Side-chain swaps in a minibinder against calpastatin

The target is a protein from Actinomycetes annotated as calpastatin, or possibly one domain of it.

Target sequence: MTDDSPDLERFVRAQDAGGTYASALTELRAGTKRGHWMWFVLPQVSGLGRSETARTYAVSGLREARAYLRHPILGPRLRECADALDALDTDDPVRVLGPVDATKLRSSMTLFELAARDPEDAAPFARVLDHFFEGRRDDATTGILGS

The starting design, a 91-residue minibinder: LEEFFSNDEKYPGNAGALYRRAQRGERPESVEEQAFLVVLEYLIRNGRIDLSSDRLTDDQRAEVKRLMIRLLELMPEGDWDYADVLEVLAA

Modelled complex:
Amino acid sequence: MTDDSPDLERFVRAQDAGGTYASALTELRAGTKRGHWMWFVLPQVSGLGRSETARTYAVSGLREARAYLRHPILGPRLRECADALDALDTDDPVRVLGPVDATKLRSSMTLFELAARDPEDAAPFARVLDHFFEGRRDDATTGILGS
Amino acid sequence: LEEFFSNDEKYPGNAGALYRRAQRGERPESVEEQAFLVVLEYLIRNGRIDLSSDRLTDDQRAEVKRLMIRLLELMPEGDWDYADVLEVLAA
Repeated sequence: MTDDSPDLERFVRAQDAGGTYASALTELRAGTKRGHWMWFVLPQVSGLGRSETARTYAVSGLREARAYLRHPILGPRLRECADALDALDTDDPVRVLGPVDATKLRSSMTLFELAARDPEDAAPFARVLDHFFEGRRDDATTGILGS
Repeated sequence: LEEFFSNDEKYPGNAGALYRRAQRGERPESVEEQAFLVVLEYLIRNGRIDLSSDRLTDDQRAEVKRLMIRLLELMPEGDWDYADVLEVLAA
């Protein structure tokens, strides 16, 4: 009865539309976000955003985040993005993403680190948190998930 | 907006500290604070502002305020994608 599979396909559709995932990865590797992809490439937990787009691409909790990581397309893509970010020579997330999306990155990496099954699976997300945020996890995300 | 800029201790007098909070991934406290930060980043990227001091000059303050008014008039909701903000500010 728990149906989170059709919901995950919303991310695949958004990422595949118009070559958006390829553009997002290129921009992350270049260290400067330009496109409109934050919401569904580096998603965050439900309850943090107010807009229709934020709600559409919000991850409902740890169950969906775990399914996201296990997804044969989404999991590898998320790890690829995390690795691209960790490979940058800047540690300033505002320079890479802007001040609004820097907050979303911290929230996203906190969510997926918590959703990971073990330390090895968590490592890509932990490295981004160390790289850009001095290892500080997002208290808003942990608060929502602990509710 | 006028109330936002009347807080000299926080915004024109402490812009650098506020920007560093964003660099740490800390959430803005209001839509006005979000607008301030995105306009600052836009101007820093374009070489118009250097936050080596925590304070904005009077000319920088005026430019930030002008761009914030434009942004908030066109996109009042907040919760933005940064690429959309850049398009508004670049136009």

The site on the target includes loops bearing K33, H36, W39, R50 and S51, a mostly helical stretch from D92 to S107, and a loop bearing R136 and D138. Every structure and effect here comes from comparing computer predictions, and none is measured. Each trial makes a swap in the template, meaning the best binder so far.

Trial 1. Binder A22, in helix 2, lightly brushes target V94, P99 and A102. Is the A22L variant predicted to gain or lose affinity?

Prediction: It loses affinity. The leucine variant cannot be placed on the target with confidence, so its contacts are unknown. One plausible reading is that there is too little room for a larger side chain. The template keeps A22.

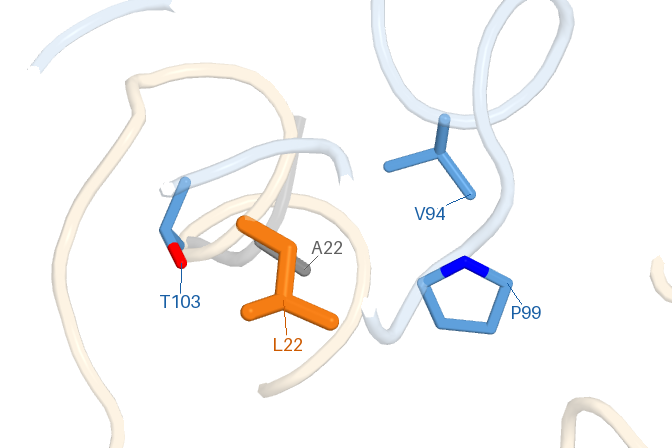
A22L near target V94, P99 and T103, with the old side chain in gray, the new one in orange and target residues in blue. In every panel, a dashed line is a polar contact in that particular model; some don't hold up in repeat predictions, and the text doesn't count them.

Trial 2. Binder Y19, also in helix 2, rests against target V94. What does Y19L do to predicted binding?

Prediction: Nothing notable; binding holds steady. Leucine only grazes target V94, which suggests that close packing from this position is dispensable. The template is unchanged.

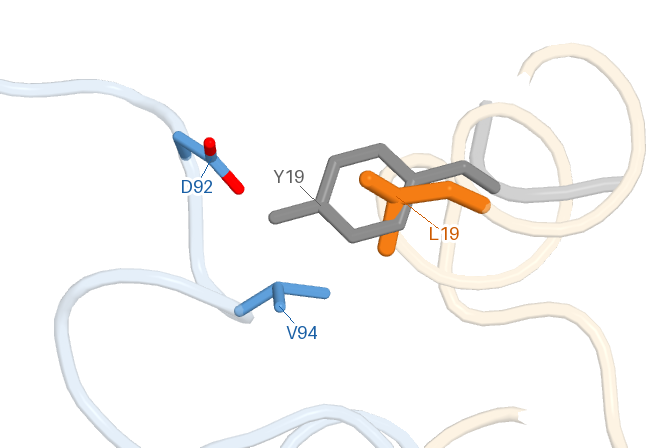
Y19L beside target D92 and V94.

Trial 3. Y19F removes the hydroxyl from the binder ring that lies against target V94. Is it true that this would leave modelled binding unaffected?

Prediction: Yes, essentially unaffected. Phenylalanine still sits against target V94. Tyrosine, phenylalanine and leucine fare alike, so neither the hydroxyl nor the ring seems necessary. Y19 stays.

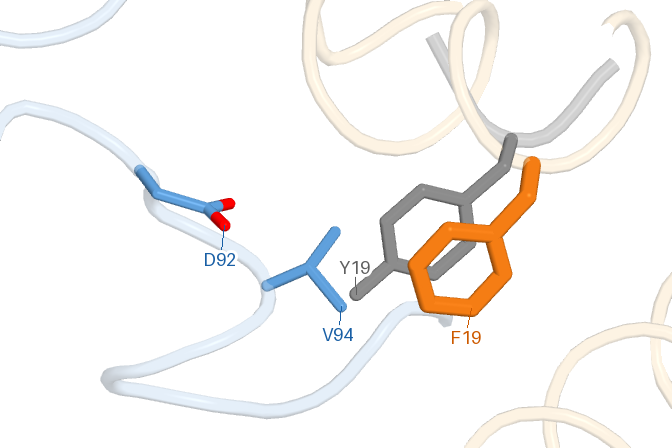
Y19F beside target D92 and V94.

Trial 4. The methyl group of binder A22 lies just within reach of target V94, P99 and A102. If the template acquires A22F, which way is binding expected to move?

Prediction: Downward, most likely, and by a lot. No reliable arrangement of the complex emerges. Phenylalanine is bulkier than leucine and costs more, which fits the idea of limited space. The swap is dropped.

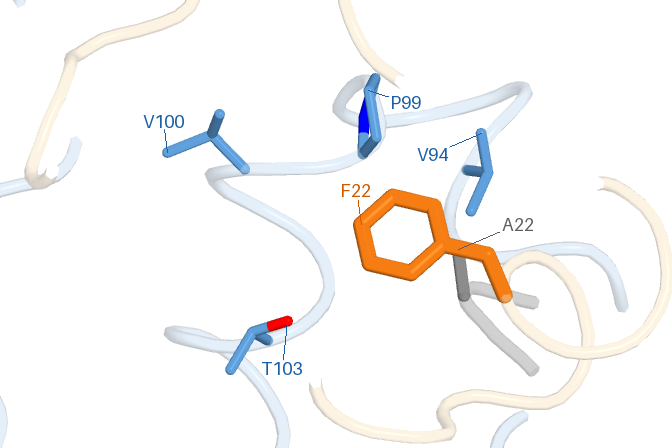
A22F with target V94, P99, V100 and T103.

Trial 5. Binder S6, in helix 1, has no lasting contact with the target. Does the S6R variant gain or lose computed affinity?

Prediction: Neither; affinity is about the same. Arginine finds no steady partner either. Elsewhere, binder E87 loses its hydrogen bond to target H36, apparently at little cost. The template keeps S6.

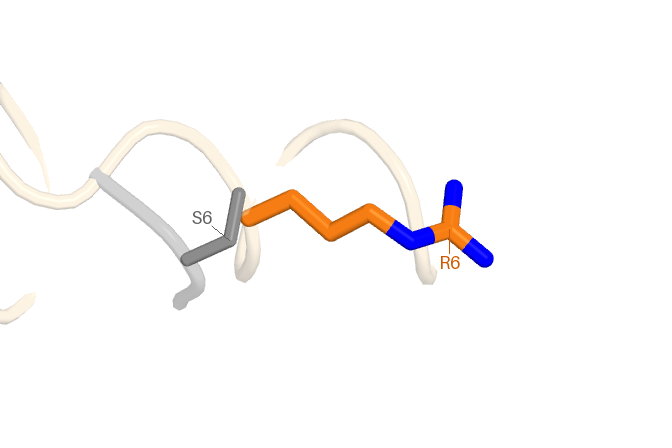
S6R, with no target residue near enough to draw.

Trial 6. Binder D8 lies in a loop and makes no consistent contact with the target. What does D8P do to modelled binding?

Prediction: It strengthens binding greatly. Proline makes no steady target contact, but binder Y82 gains a backbone hydrogen bond to target D101. Local contacts do not explain the gain. Proline restricts the backbone and removes a negative charge here, either of which might act indirectly. D8P joins the template.

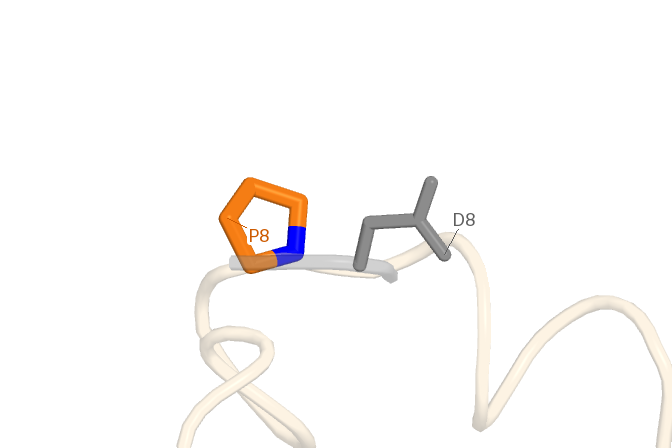
D8P, with the old binder overlaid on the new pose and no target residue near enough to draw.

Trial 7. Binder R24, in helix 2, makes a backbone hydrogen bond to target R136, and their positive charges lie close together. Is it true that R24A would leave predicted binding unaffected?

Prediction: No, binding would drop sharply. Alanine keeps the backbone bond and removes the like-charge pairing, yet binder V38 loses its packing against target P99. The loss may reflect a shift elsewhere in this template's interface, since the contacts at position 24 do not account for it. R24 stays.

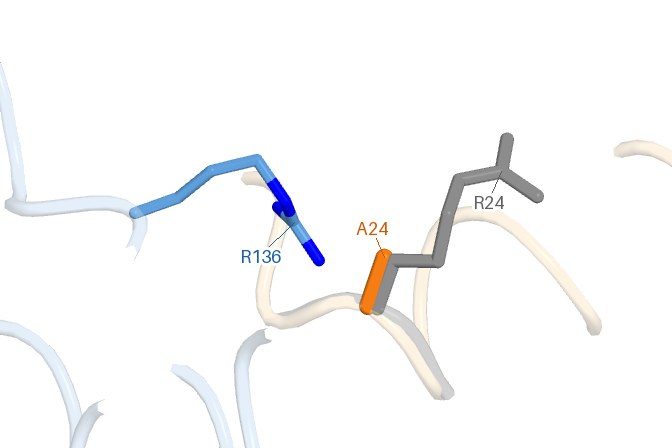
R24A next to target R136.

Trial 8. Binder W80, in a loop, leans on target V100 and makes a backbone hydrogen bond to target K104. If the template takes on W80Y, which way would computed binding move?

Prediction: Upward, most likely. Tyrosine itself only skims target V100, D101 and K104, but other contacts rearrange. Binder A22 now packs against target P99, binder E77 meets target S51, and binder D79 gains a backbone hydrogen bond to target K104. In exchange, binder D79 stops packing against target S51, and binder Y82 loses its packing with target P99 and its bond to target D101. The smaller ring may let the loop settle differently. W80Y is carried forward.

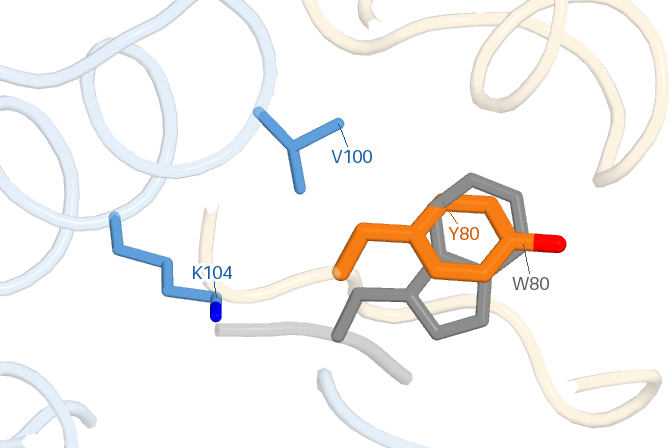
W80Y near target V100 and K104.

Trial 9. In the same loop, binder D79 nestles against target W39 and G49, hydrogen-bonds to the backbone of target R50 and S51, and makes a backbone bond to target K104. Is the D79G variant expected to gain or lose affinity?

Prediction: It loses a great deal. Glycine retains only faint contact with target W39 and K104, and binder E77 stops packing against target S51. A new backbone bond from binder G25 to target T103 does not compensate. A carboxylate is well suited to accepting hydrogen bonds from backbone NH groups, so aspartate probably anchors this loop, and it stays.

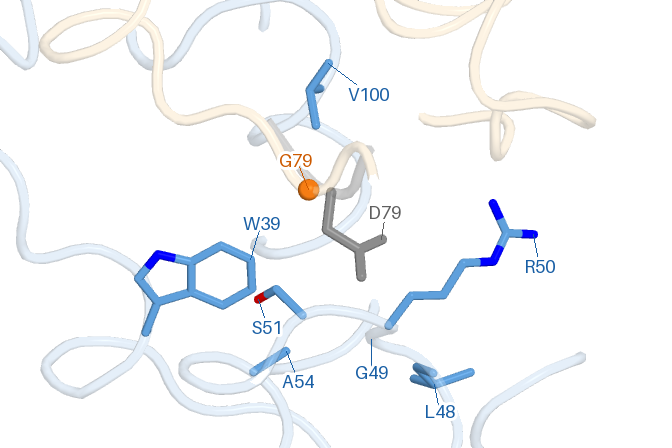
D79G among target W39, G49, R50, S51 and their neighbors.

Trial 10. Binder Y80 makes only glancing contact with target V100, D101 and K104. What does Y80M do to predicted binding?

Prediction: It weakens binding severely. Methionine brushes the same residues, so direct contacts explain little. Binder D79 regains packing with target S51 but loses its bond to target K104, binder E77 loses its packing with target S51, and the charges of binder R24 and target R136 move apart. Both tryptophan and tyrosine fare better, suggesting that a rigid ring supports the loop. Y80 stays.

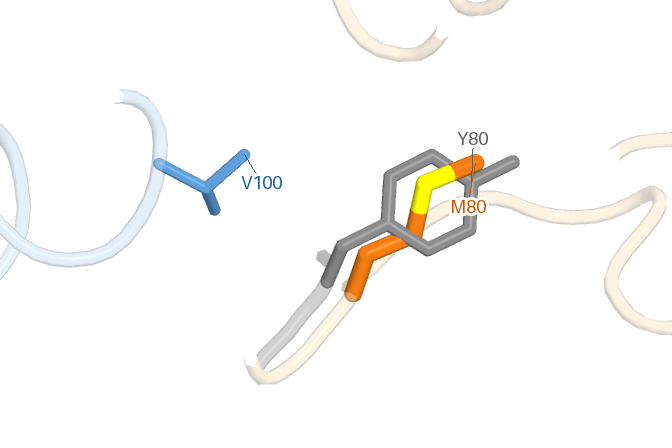
Y80M beside target V100.

Trial 11. Binder A22 now sits snugly against target P99. Is it true that A22K would leave computed binding unaffected?

Prediction: No, binding would fall steeply. Lysine loses the packing with target P99 and only grazes target V94. Its charge is a poor match for these nonpolar residues, but size is what it shares with leucine and phenylalanine, so crowding is the likely common cause. Alanine remains.

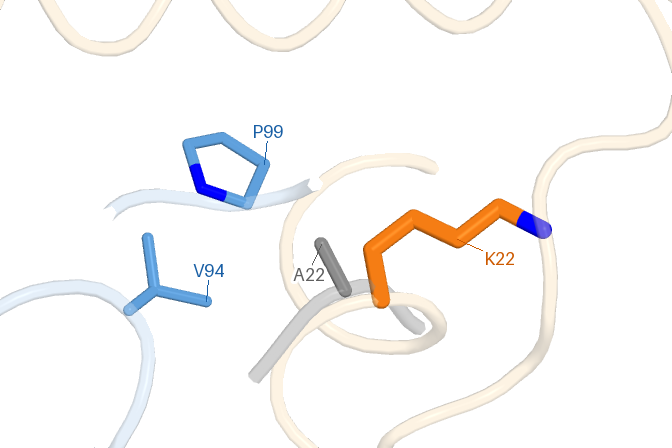
A22K near target V94 and P99.

Trial 12. Binder Q23, in helix 2, hydrogen-bonds to target D92 and lies against both it and target V94. Supposing the template acquires Q23Y, which way would modelled binding move?

Prediction: Far downward, most likely. Tyrosine still packs against target D92, but the hydrogen bond and the packing with target V94 disappear. Also lost are binder V38's packing with target P99, binder R45's bond to the backbone of target V94, and binder D79's bond to target K104. Glutamine's flexible amide probably reaches the carboxylate in a way the stiff ring cannot. Q23 stays.

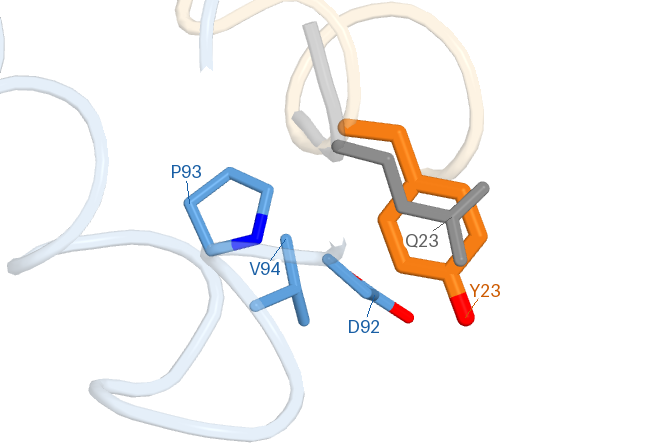
Q23Y with target D92, P93 and V94.

Trial 13. Binder E41, in helix 3, rests on target V94 and P99. Does the E41Q variant gain or lose predicted affinity?

Prediction: It loses heavily. Glutamine keeps the packing with target P99 but not V94. Binder R45 loses its bond to the backbone of target V94, and binder D79 loses its hold on target W39 and K104. New contacts, from binder G25 to target T103 and binder D81 to target W39, do not make up for this. The swap preserves shape and removes charge, so glutamate may help position binder R45, one helical turn away. E41 stays.

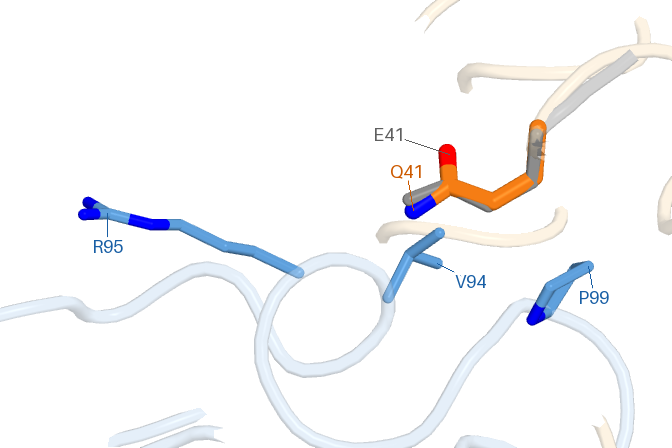
E41Q near target V94, R95 and P99.

Trial 14. Binder A83, in helix 5, fits against target G35 and H36. What does A83D do to computed binding?

Prediction: It weakens binding greatly. Aspartate packs against target H36 and hydrogen-bonds to it, binder G25 gains a backbone bond to target T103, and the charges of binder R24 and target R136 separate. However, packing is lost against target G35, between binder Q34 and target V100, and between binder V38 and target P99. Accommodating a larger, charged group probably shifts the binder at a cost the new bonds cannot repay. A83 stays.

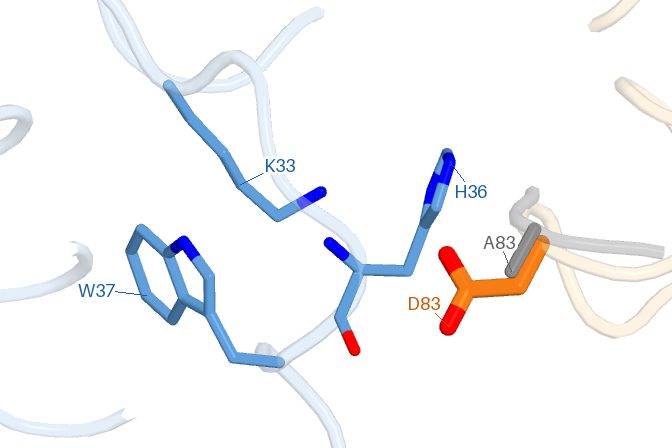
A83D near target K33, H36 and W37, with the old binder overlaid on the new pose.

Trial 15. Binder Q34, in helix 3, presses against target V100. Is it true that Q34A would leave modelled binding unaffected?

Prediction: No, binding would rise. Alanine scarcely reaches target V100, but binder D79 gains a hydrogen bond to target S51, and binder Y80 and Y82 gain backbone bonds to target K104 and D101, respectively. Trimming a polar side chain beside the valine may let that stretch of the binder seat better. Q34A enters the template.

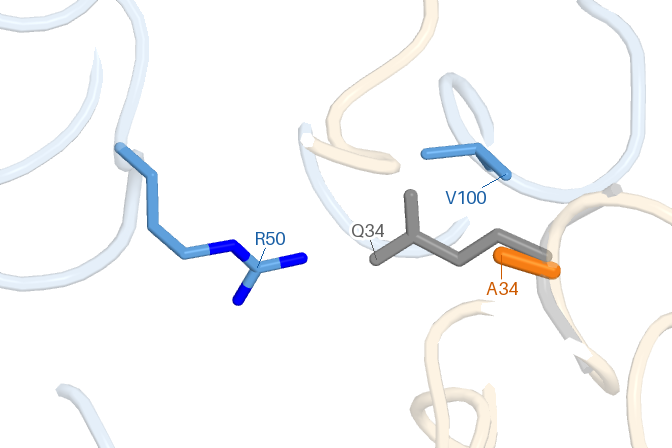
Q34A with target R50 and V100.

Trial 16. Binder M75 sits in a loop, with no persistent target contact. If the template acquires M75R, which way is binding expected to move?

Prediction: Downward, most likely. Arginine also lacks a steady target partner, while binder D79 adds packing with target R50 and S51, and binder Y80 with target V100. These contacts do not explain the loss; perhaps methionine supports the binder's own fold. M75 stays.

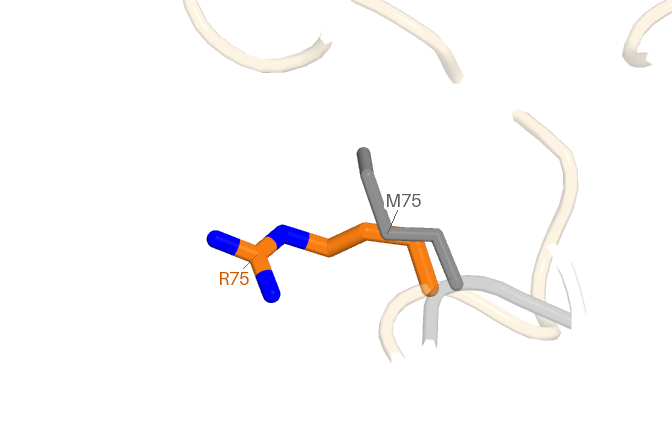
M75R, with no target residue near enough to draw.

Trial 17. In a template that now includes W80Y/Q34A, binder R24 lies against target R136 and makes a backbone hydrogen bond to it. Does the R24A variant gain or lose predicted affinity here?

Prediction: Neither; affinity is about the same. Alanine gives up the packing and keeps the backbone bond. The same swap is costly in trial 7, but here binder V38 stays against target P99, so the intervening swaps may make the interface more tolerant. The template keeps R24.

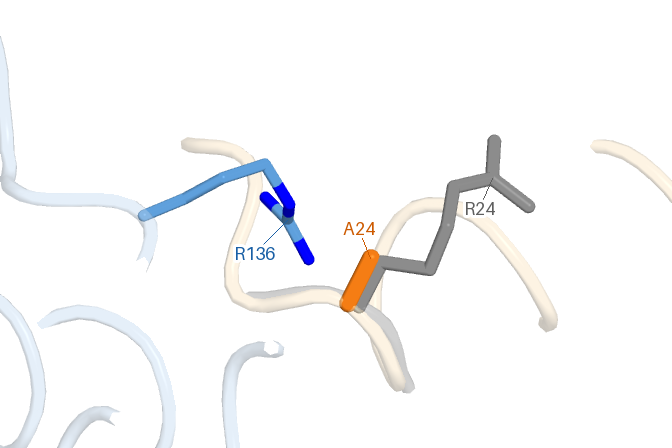
R24A in the later template, next to target R136.

The best design overall is D8P/Q34A/W80Y. It is predicted to bind far better than the starting design, and its interface is modelled with confidence.

Final sequence: LEEFFSNPEKYPGNAGALYRRAQRGERPESVEEAAFLVVLEYLIRNGRIDLSSDRLTDDQRAEVKRLMIRLLELMPEGDYDYADVLEVLAA

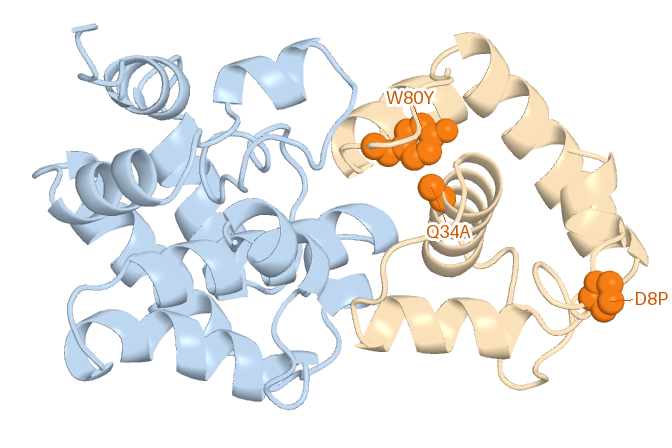
The final complex, with the target in pale blue, the binder in pale orange and the side chains changed by D8P/Q34A/W80Y as orange spheres.

Against this target, the predictions favor a binder that covers the nonpolar patch of target V94, P99 and V100 without crowding it. Binder L37, V38 and Y82 supply packing, alanine is preferred at positions 22 and 34, and position 19 accepts tyrosine, phenylalanine or leucine. Around the patch, they favor binder Q23 bonding to target D92, and a charged E41 beside binder R45, which bonds to the backbone of target V94 and R95.

They also favor binder D79 against the target loop at R50 and S51, an aromatic ring at position 80 (tyrosine over tryptophan), a small A83 against target G35 and H36, and proline at position 8, away from the interface. Salt bridges from binder R27 to target D138 and from binder D81 to target K33 appear in the model, though no trial tests them.

The predictions argue against bulk at binder position 22, tyrosine at 23, glutamine at 41, arginine at 75, glycine at 79, methionine at 80 and aspartate at 83. Whether binder R24 can be spared depends on the rest of the design.